# Varying a minibinder against a Gordonia monooxygenase

The starting design was a 73-residue minibinder that sat along a strand of its target, an antibiotic biosynthesis monooxygenase from Gordonia. The structures here were all predicted, and every statement about binding comes from those models, not from measurement.

Target sequence: MAFYAWTQNVPITAEIYDEIDARIGTTPMPGLIVHLTIEHPDKSIGYLDVWESQEACDKAVDAVVHPAVHPVLAARGIHPPGEPPRMPTTVLDVRFGDGTTVRPT

Starting design: QAVKFSAEDRRHVLAIIAAELNAGGLDASGLRTKEEFIAFFKKHRIRAVMNIRLEDEPPGAGVVRVFFEDFPN

A model of the two together, with the target as the first chain:
Amino acid sequence: MAFYAWTQNVPITAEIYDEIDARIGTTPMPGLIVHLTIEHPDKSIGYLDVWESQEACDKAVDAVVHPAVHPVLAARGIHPPGEPPRMPTTVLDVRFGDGTTVRPT
Amino acid sequence: QAVKFSAEDRRHVLAIIAAELNAGGLDASGLRTKEEFIAFFKKHRIRAVMNIRLEDEPPGAGVVRVFFEDFPN
């Protein structure tokens, strides 16, 4: 079964992310395989996520992520119109340094 | 709960991560193992949650959570 993978440019600072992360803590998010928070050289924040399914991702975002995000933004007077766009990813082929390869099916 | 993966599934997930890091300008070529990715994440101050385990492990045994830490400047 294909994973649900995407990247996202998130209009927050690392400080705002830290507050959101603190509110989430260790709350389980069923179906999450990998979440990366990346600070780019220009200090912008990006996410890279891999989930078991879109359904799992959407449930966790609604139940866990957005409830943590909204109070942090609201305290700063920030009221975004919605979630930033998810940019779906598709991996065609990967070659490792030992010569092995992995191809998505 | 942690997701149970075969070795091939785990490599596939790691390949997705490497490809996106490379596309974002972080050279992740040559990374092969979960441990190498974790070291890479710490080097580049990437904050990660990874729920990867081998399919033959008991529940919870193979779950890897990478917590963000301060790195020396």

The binder's second strand paired with the target through backbone hydrogen bonds, joining binder R47, V49 and N51 to target T37, H35 and I33, respectively. Its first helix covered a hydrophobic surface that included target F3, I33, V34 and V91, while binder F41 and I46 rested against target L36.

Each mutant was built on and compared with the template, meaning the best design up to that point. All changes were to the binder.

## 1. R11->L and R32->L

Together, R11->L and R32->L were predicted to destabilize the complex. Binder R11 had leaned on target V102, and R32 on target F96 and D98. Leucine lacks arginine's reach and charge, which may have mattered, but the mutant could not be placed reliably.

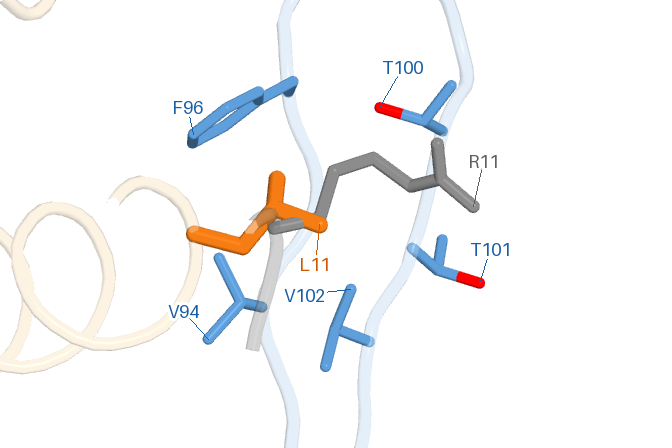
R11->L, with the old side chain in gray, the new one in orange, and target residues including V94, F96 and V102 in blue. Each close-up shows one of several predicted models, with close polar atoms joined by dashes; the text goes by what most predictions agree on, which may be fewer bonds.

## 2. A7->P, I46->V and V49->R

Combining A7->P, I46->V and V49->R lowered the complex's predicted stability and left its arrangement uncertain. A7 had no lasting target contact, I46 had touched target L36 and I38, and V49 had paired with target H35. Thinner packing or a new charge on the pairing strand could have contributed.

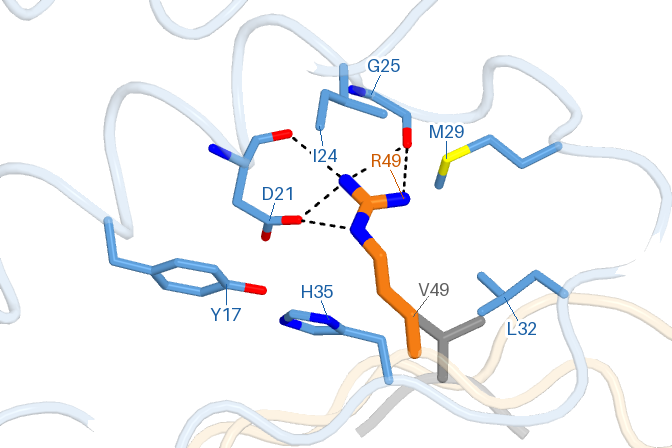
V49->R beside target Y17, D21, L32 and H35.

## 3. V3->K and R47->I

The mutant carrying V3->K and R47->I was predicted to destabilize the complex, with no dependable binding geometry. V3 had touched target E52, while R47 had lain against target Y17 and formed a salt bridge with target D18. Isoleucine cannot make that bridge, a plausible part of the cost.

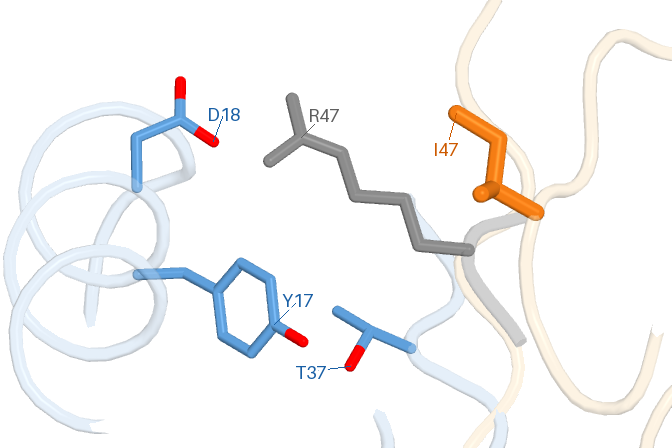
R47->I overlaid on the earlier pose, near target Y17, D18 and T37.

## 4. F67->R

On its own, F67->R made the modelled complex less stable. This loop phenylalanine had made no consistent target contact and the mutant's placement was unclear, so the contacts offered no explanation.

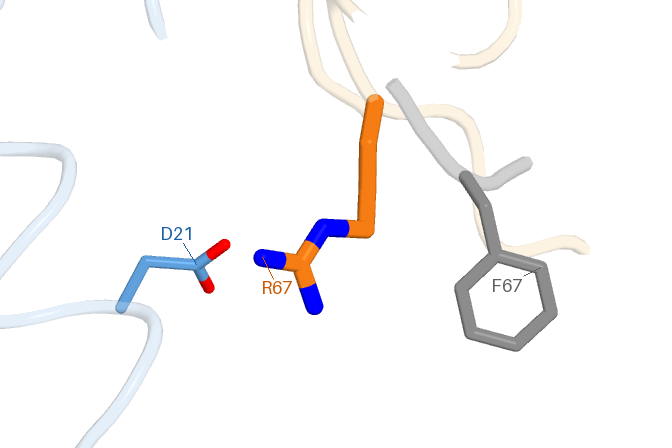
F67->R overlaid on the earlier pose, near target D21.

## 5. D9->E

Destabilization was also predicted for D9->E. The aspartate, in the first helix, had only grazed target F3. Glutamate keeps the charge and adds a carbon, but without a trustworthy pose the reason for the setback stayed unknown.

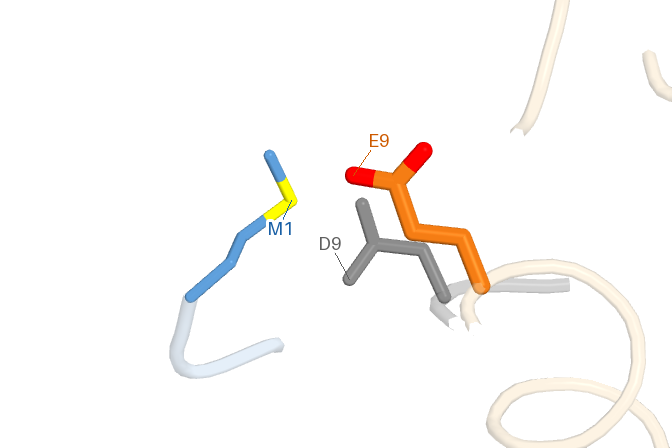
D9->E beside target M1.

## 6. F5->N and M50->I

F5->N with M50->I was expected to destabilize the complex, and yielded no settled pose. F5 had covered target F3 and I33, and M50 had met target V34. A small polar asparagine probably suited that greasy patch poorly, although the changes were not tested separately.

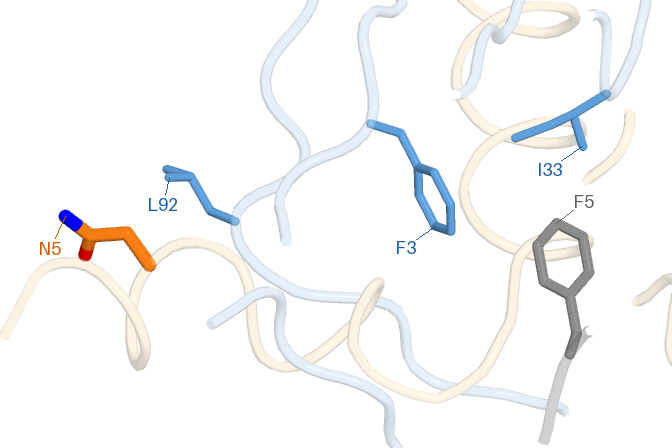
F5->N overlaid on the earlier pose, near target F3, I33 and L92.

## 7. A48->L and I52->L

Predicted stability fell with A48->L and I52->L. On the pairing strand, A48 had brushed target H35 and L36, and I52 had rested on target V34. Extra bulk or altered branching may have disturbed the fit, though the model was too uncertain to show it.

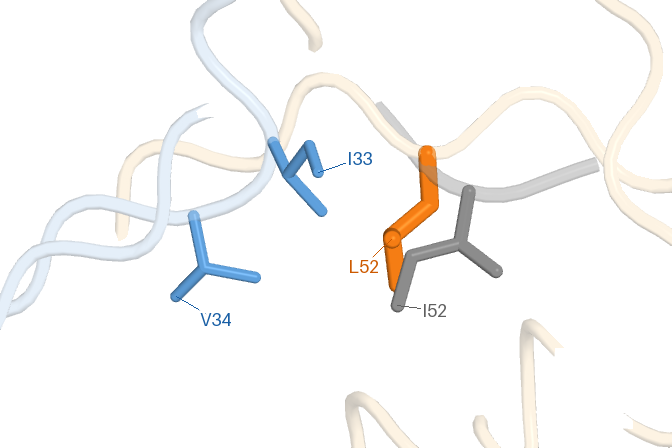
I52->L beside target I33 and V34.

## 8. F41->V

F41->V was predicted to destabilize the complex, leaving the starting design as the template. The ring had reached from the second helix to target L36. Valine was perhaps too short to do the same, but no reliable pose confirmed this.

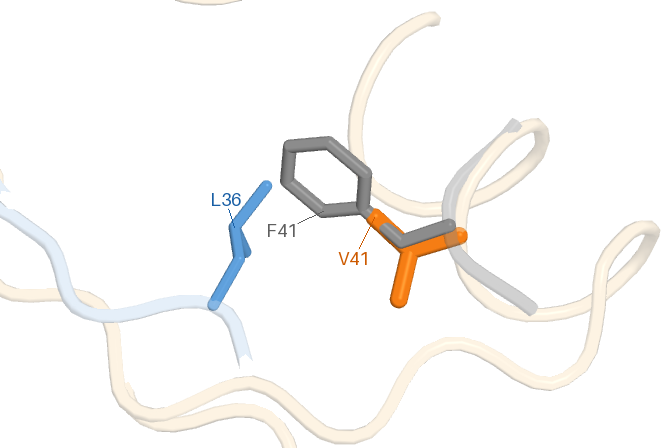
F41->V beside target L36.

## 9. F68->P

F68->P was predicted to stabilize the complex greatly, and this mutant became the template. Direct contact was faint both before, with target T37, and after, with target D18. Elsewhere, binder D9 gained a hydrogen bond to the backbone of target M1, while binder N51 lost its bond to target L32. These shifts hardly explain so large a gain. Proline restricts the backbone, so it may have held the loop in a favorable shape.

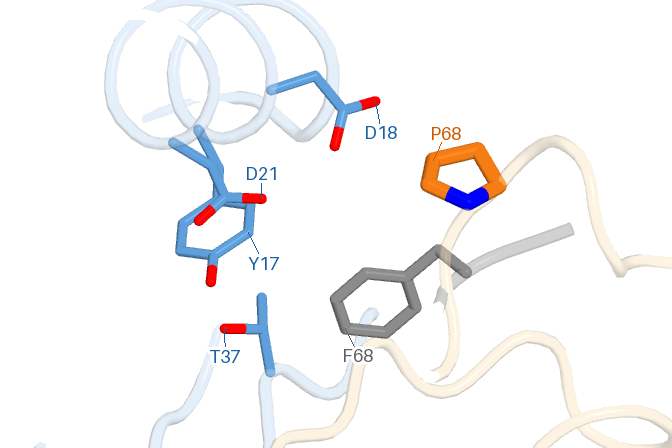
F68->P near target Y17, D18, D21 and T37.

## 10. I46->V and R47->N

Strong destabilization was predicted for I46->V with R47->N, and the binder's position became uncertain. Both changes shortened interface side chains: I46 had covered target L36 and I38, and R47 had reached target Y17 and D18. Lost packing and lost charge pairing were both possible causes.

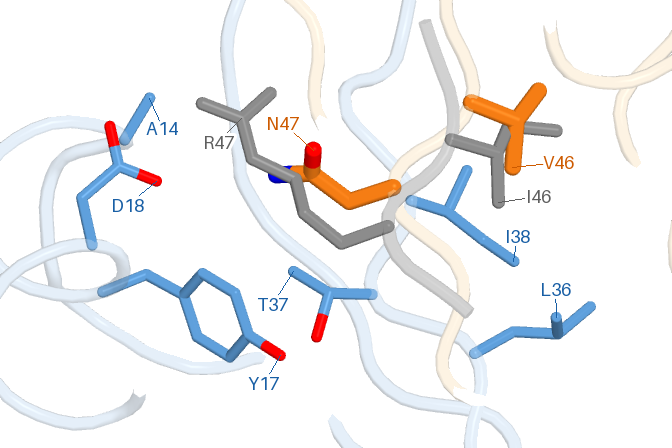
R47->N and I46->V near target Y17, D18, L36 and I38.

## 11. R45->E

R45->E sharply destabilized the predicted complex, leaving no credible pose. This loop arginine had no steady partner on the target, so contacts did not account for the result. The charge reversal might have upset the binder's own loop or repelled the acidic target.

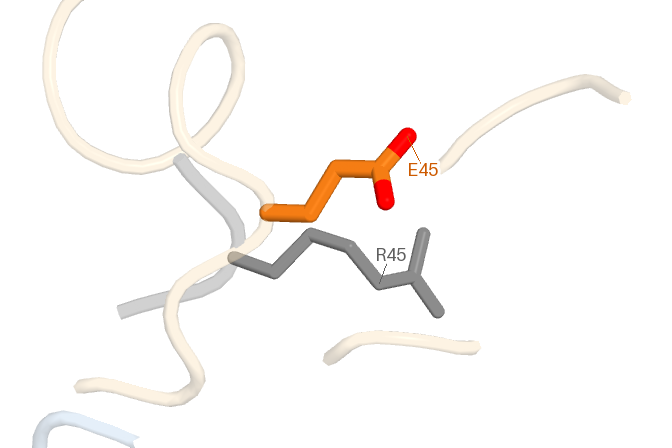
R45->E overlaid on the earlier pose, with no target residue close enough to draw.

## 12. R47->F

With R47->F, the complex was predicted to be far less stable. The ring touched target Y17, D21, H35 and T37, and the backbone bond to T37 survived, but the salt bridge to target D18 disappeared. Broader packing apparently could not replace a polar partner beside these acidic residues.

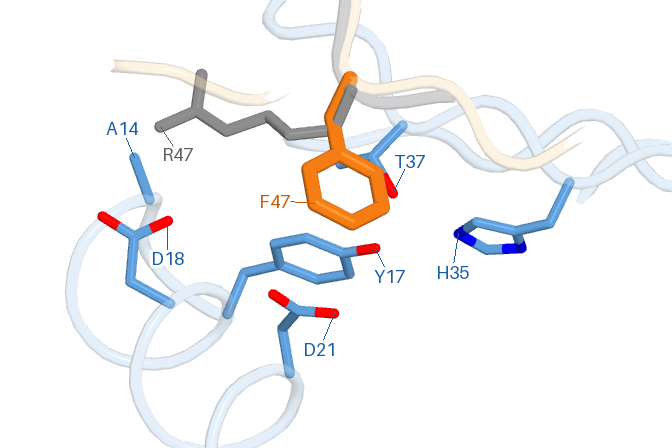
R47->F among target Y17, D18, D21, H35 and T37.

## 13. H12->I and G24->N

H12->I and G24->N were together predicted to stabilize the complex, and both entered the template. H12 had touched target F3 and P104, whereas I12 kept only F3. N24 reached target I38, where glycine had made no steady contact. Binder I16 also met target L48, and binder N51 regained its bond to target L32. Either a more hydrophobic neighbor for target F3 or the helix's extended footprint could have helped.

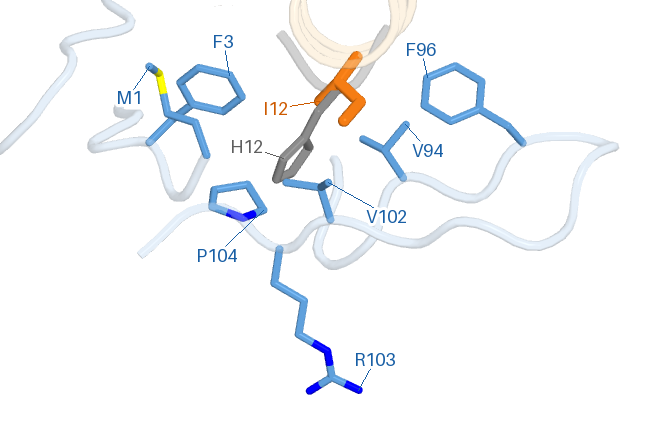
H12->I near target F3, V94, V102 and P104.

## 14. F5->L, I52->F and F67->R

The combination of F5->L, I52->F and F67->R stabilized the modelled complex and became the template. L5 stayed against target M1 and F3 but let go of I33. F52 covered target I33 and V34, where I52 had by then only skimmed I33. F67 had grazed target D21, whereas R67 formed a salt bridge with it and a hydrogen bond to the backbone of target G25.

F67->R alone had been unfavorable in mutant 4. Any benefit here may therefore have depended on the neighboring P68 or other changes.

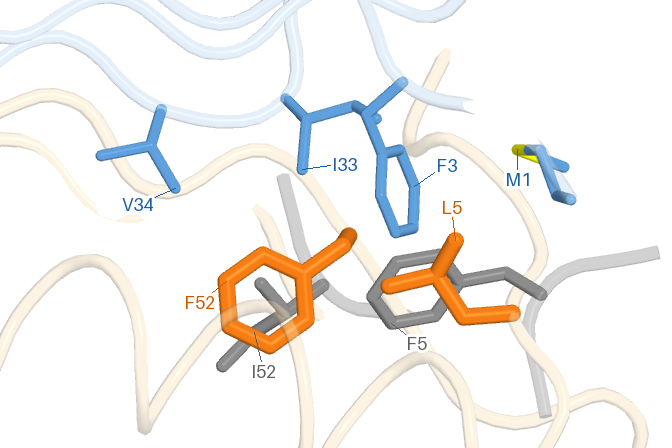
F5->L and I52->F against target M1, F3, I33 and V34.

## 15. L21->V and N51->I

A large loss of predicted stability followed L21->V and N51->I. Position 21 made only slight contact with target L36 either way. I51 touched target L32 but lacked both asparagine's hydrogen bond to that residue's backbone and the backbone pairing with target I33. Binder V49 lost packing too, suggesting that the strand had loosened.

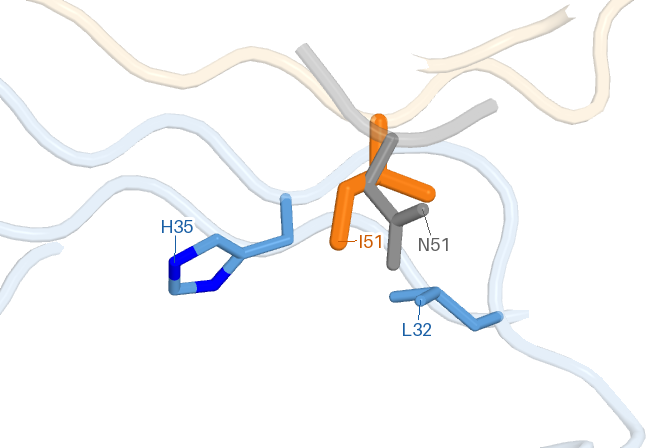
N51->I near target L32 and H35, with the old binder overlaid on the new pose.

## 16. V13->I and I46->W

V13->I plus I46->W was predicted to destabilize the complex. I13 added target V50 to its neighbors, and W46 stayed on target L36 and I38. Binder N24 traded packing on target I38 for a hydrogen bond to target H40. The contacts showed no clear cause, though crowding was possible.

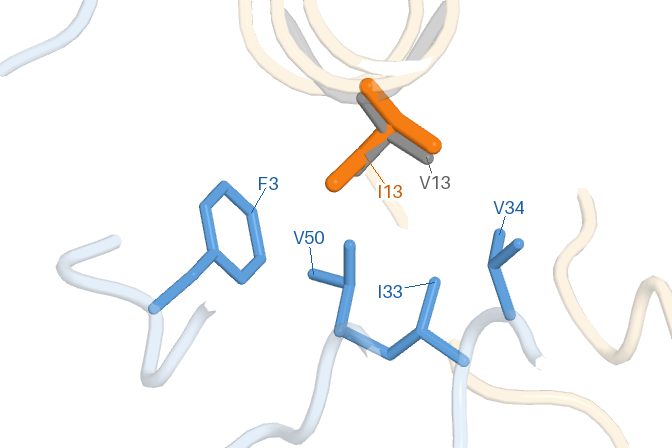
V13->I among target F3, I33, V34 and V50.

## 17. R47->K

R47->K left predicted stability essentially unchanged and was not adopted. Lysine preserved the contact with target Y17, the salt bridge to D18 and the backbone bond to T37. Another long, positive side chain seemed to serve equally well.

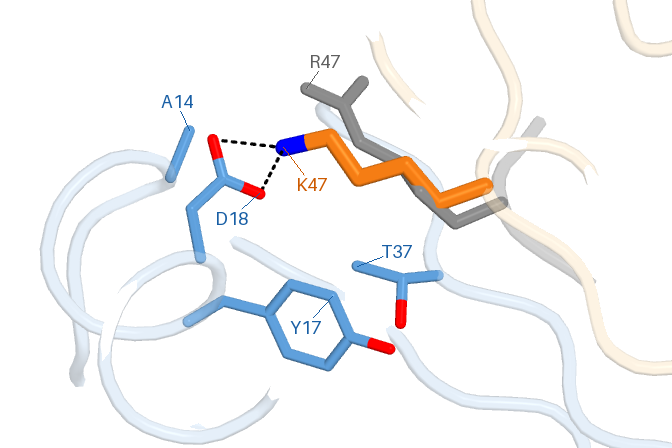
R47->K near target Y17, D18 and T37.

## 18. R47->Q and V49->Y

R47->Q with V49->Y was predicted neither to stabilize nor to destabilize the complex appreciably, so the template stood. Q47 stayed on target Y17 and replaced the salt bridge to D18 with a hydrogen bond. Y49 retained packing on target L32 and the backbone bond to H35. In this setting, a long polar side chain at position 47 appeared sufficient without a charge.

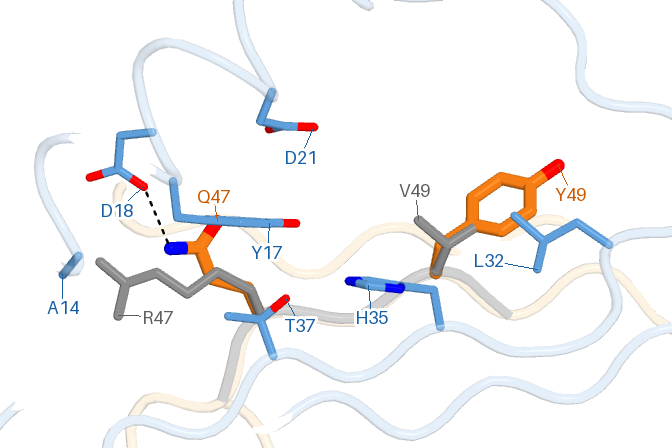
R47->Q and V49->Y near target Y17, D18, L32 and H35.

## 19. R47->K and V49->W

Pairing R47->K with V49->W made little difference to predicted stability, and neither was kept. K47 maintained the bridge to target D18, while W49 spread over target I24, M29 and L32 with its backbone pairing intact. Binder R65 also gained a salt bridge to target D21, yet the added contacts brought no net advantage.

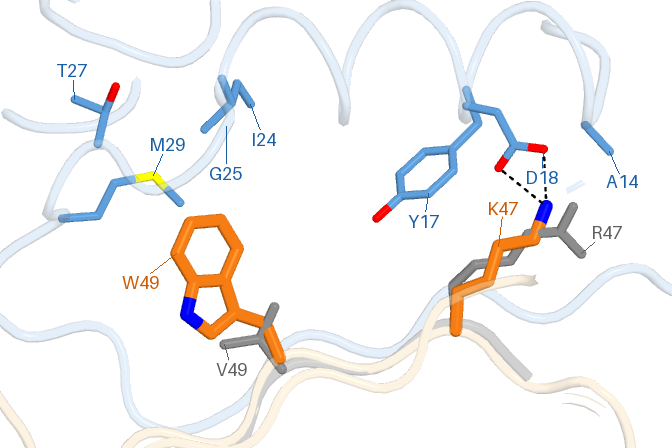
V49->W and R47->K near target Y17, D18, I24 and M29.

## The best design

Mutant 14 ranked best, with a complex predicted to be far more stable than the starting one. It carried F5->L, H12->I, G24->N, I52->F, F67->R and F68->P.

Final sequence: QAVKLSAEDRRIVLAIIAAELNANGLDASGLRTKEEFIAFFKKHRIRAVMNFRLEDEPPGAGVVRVRPEDFPN

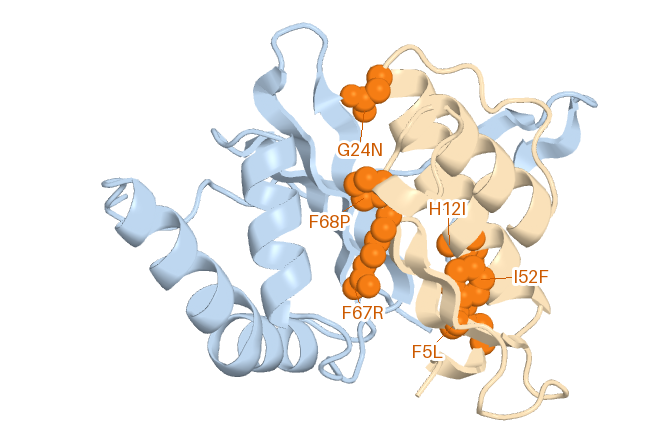
The whole final complex, with the target in pale blue, the binder in pale orange and side chains that differ from the start as orange spheres.

## What this target wants from a binder

The predictions favored a strand paired with target T37, H35 and I33 through binder positions 47, 49 and 51. Position 47 did best with a long polar side chain able to engage target D18: arginine, lysine or, alongside Y49, glutamine. Position 49 accepted valine or large aromatics, and asparagine at 51 offered a hydrogen bond to the target backbone.

Around that strand, the models favored hydrophobic side chains at binder positions 5, 12, 13 and 52 over target F3, I33 and V34, with binder F41 and I46 on target L36. Proline at 68 gave the clearest gain from a single change, while arginine at 67 paired with target D21 in the later combination.

The predictions argued against phenylalanine at 47, glutamate at 45 or 9, and valine at 41. Less directly, because the changes came in groups, they also disfavored isoleucine at 51, asparagine at 5, and either shrinking or enlarging I46.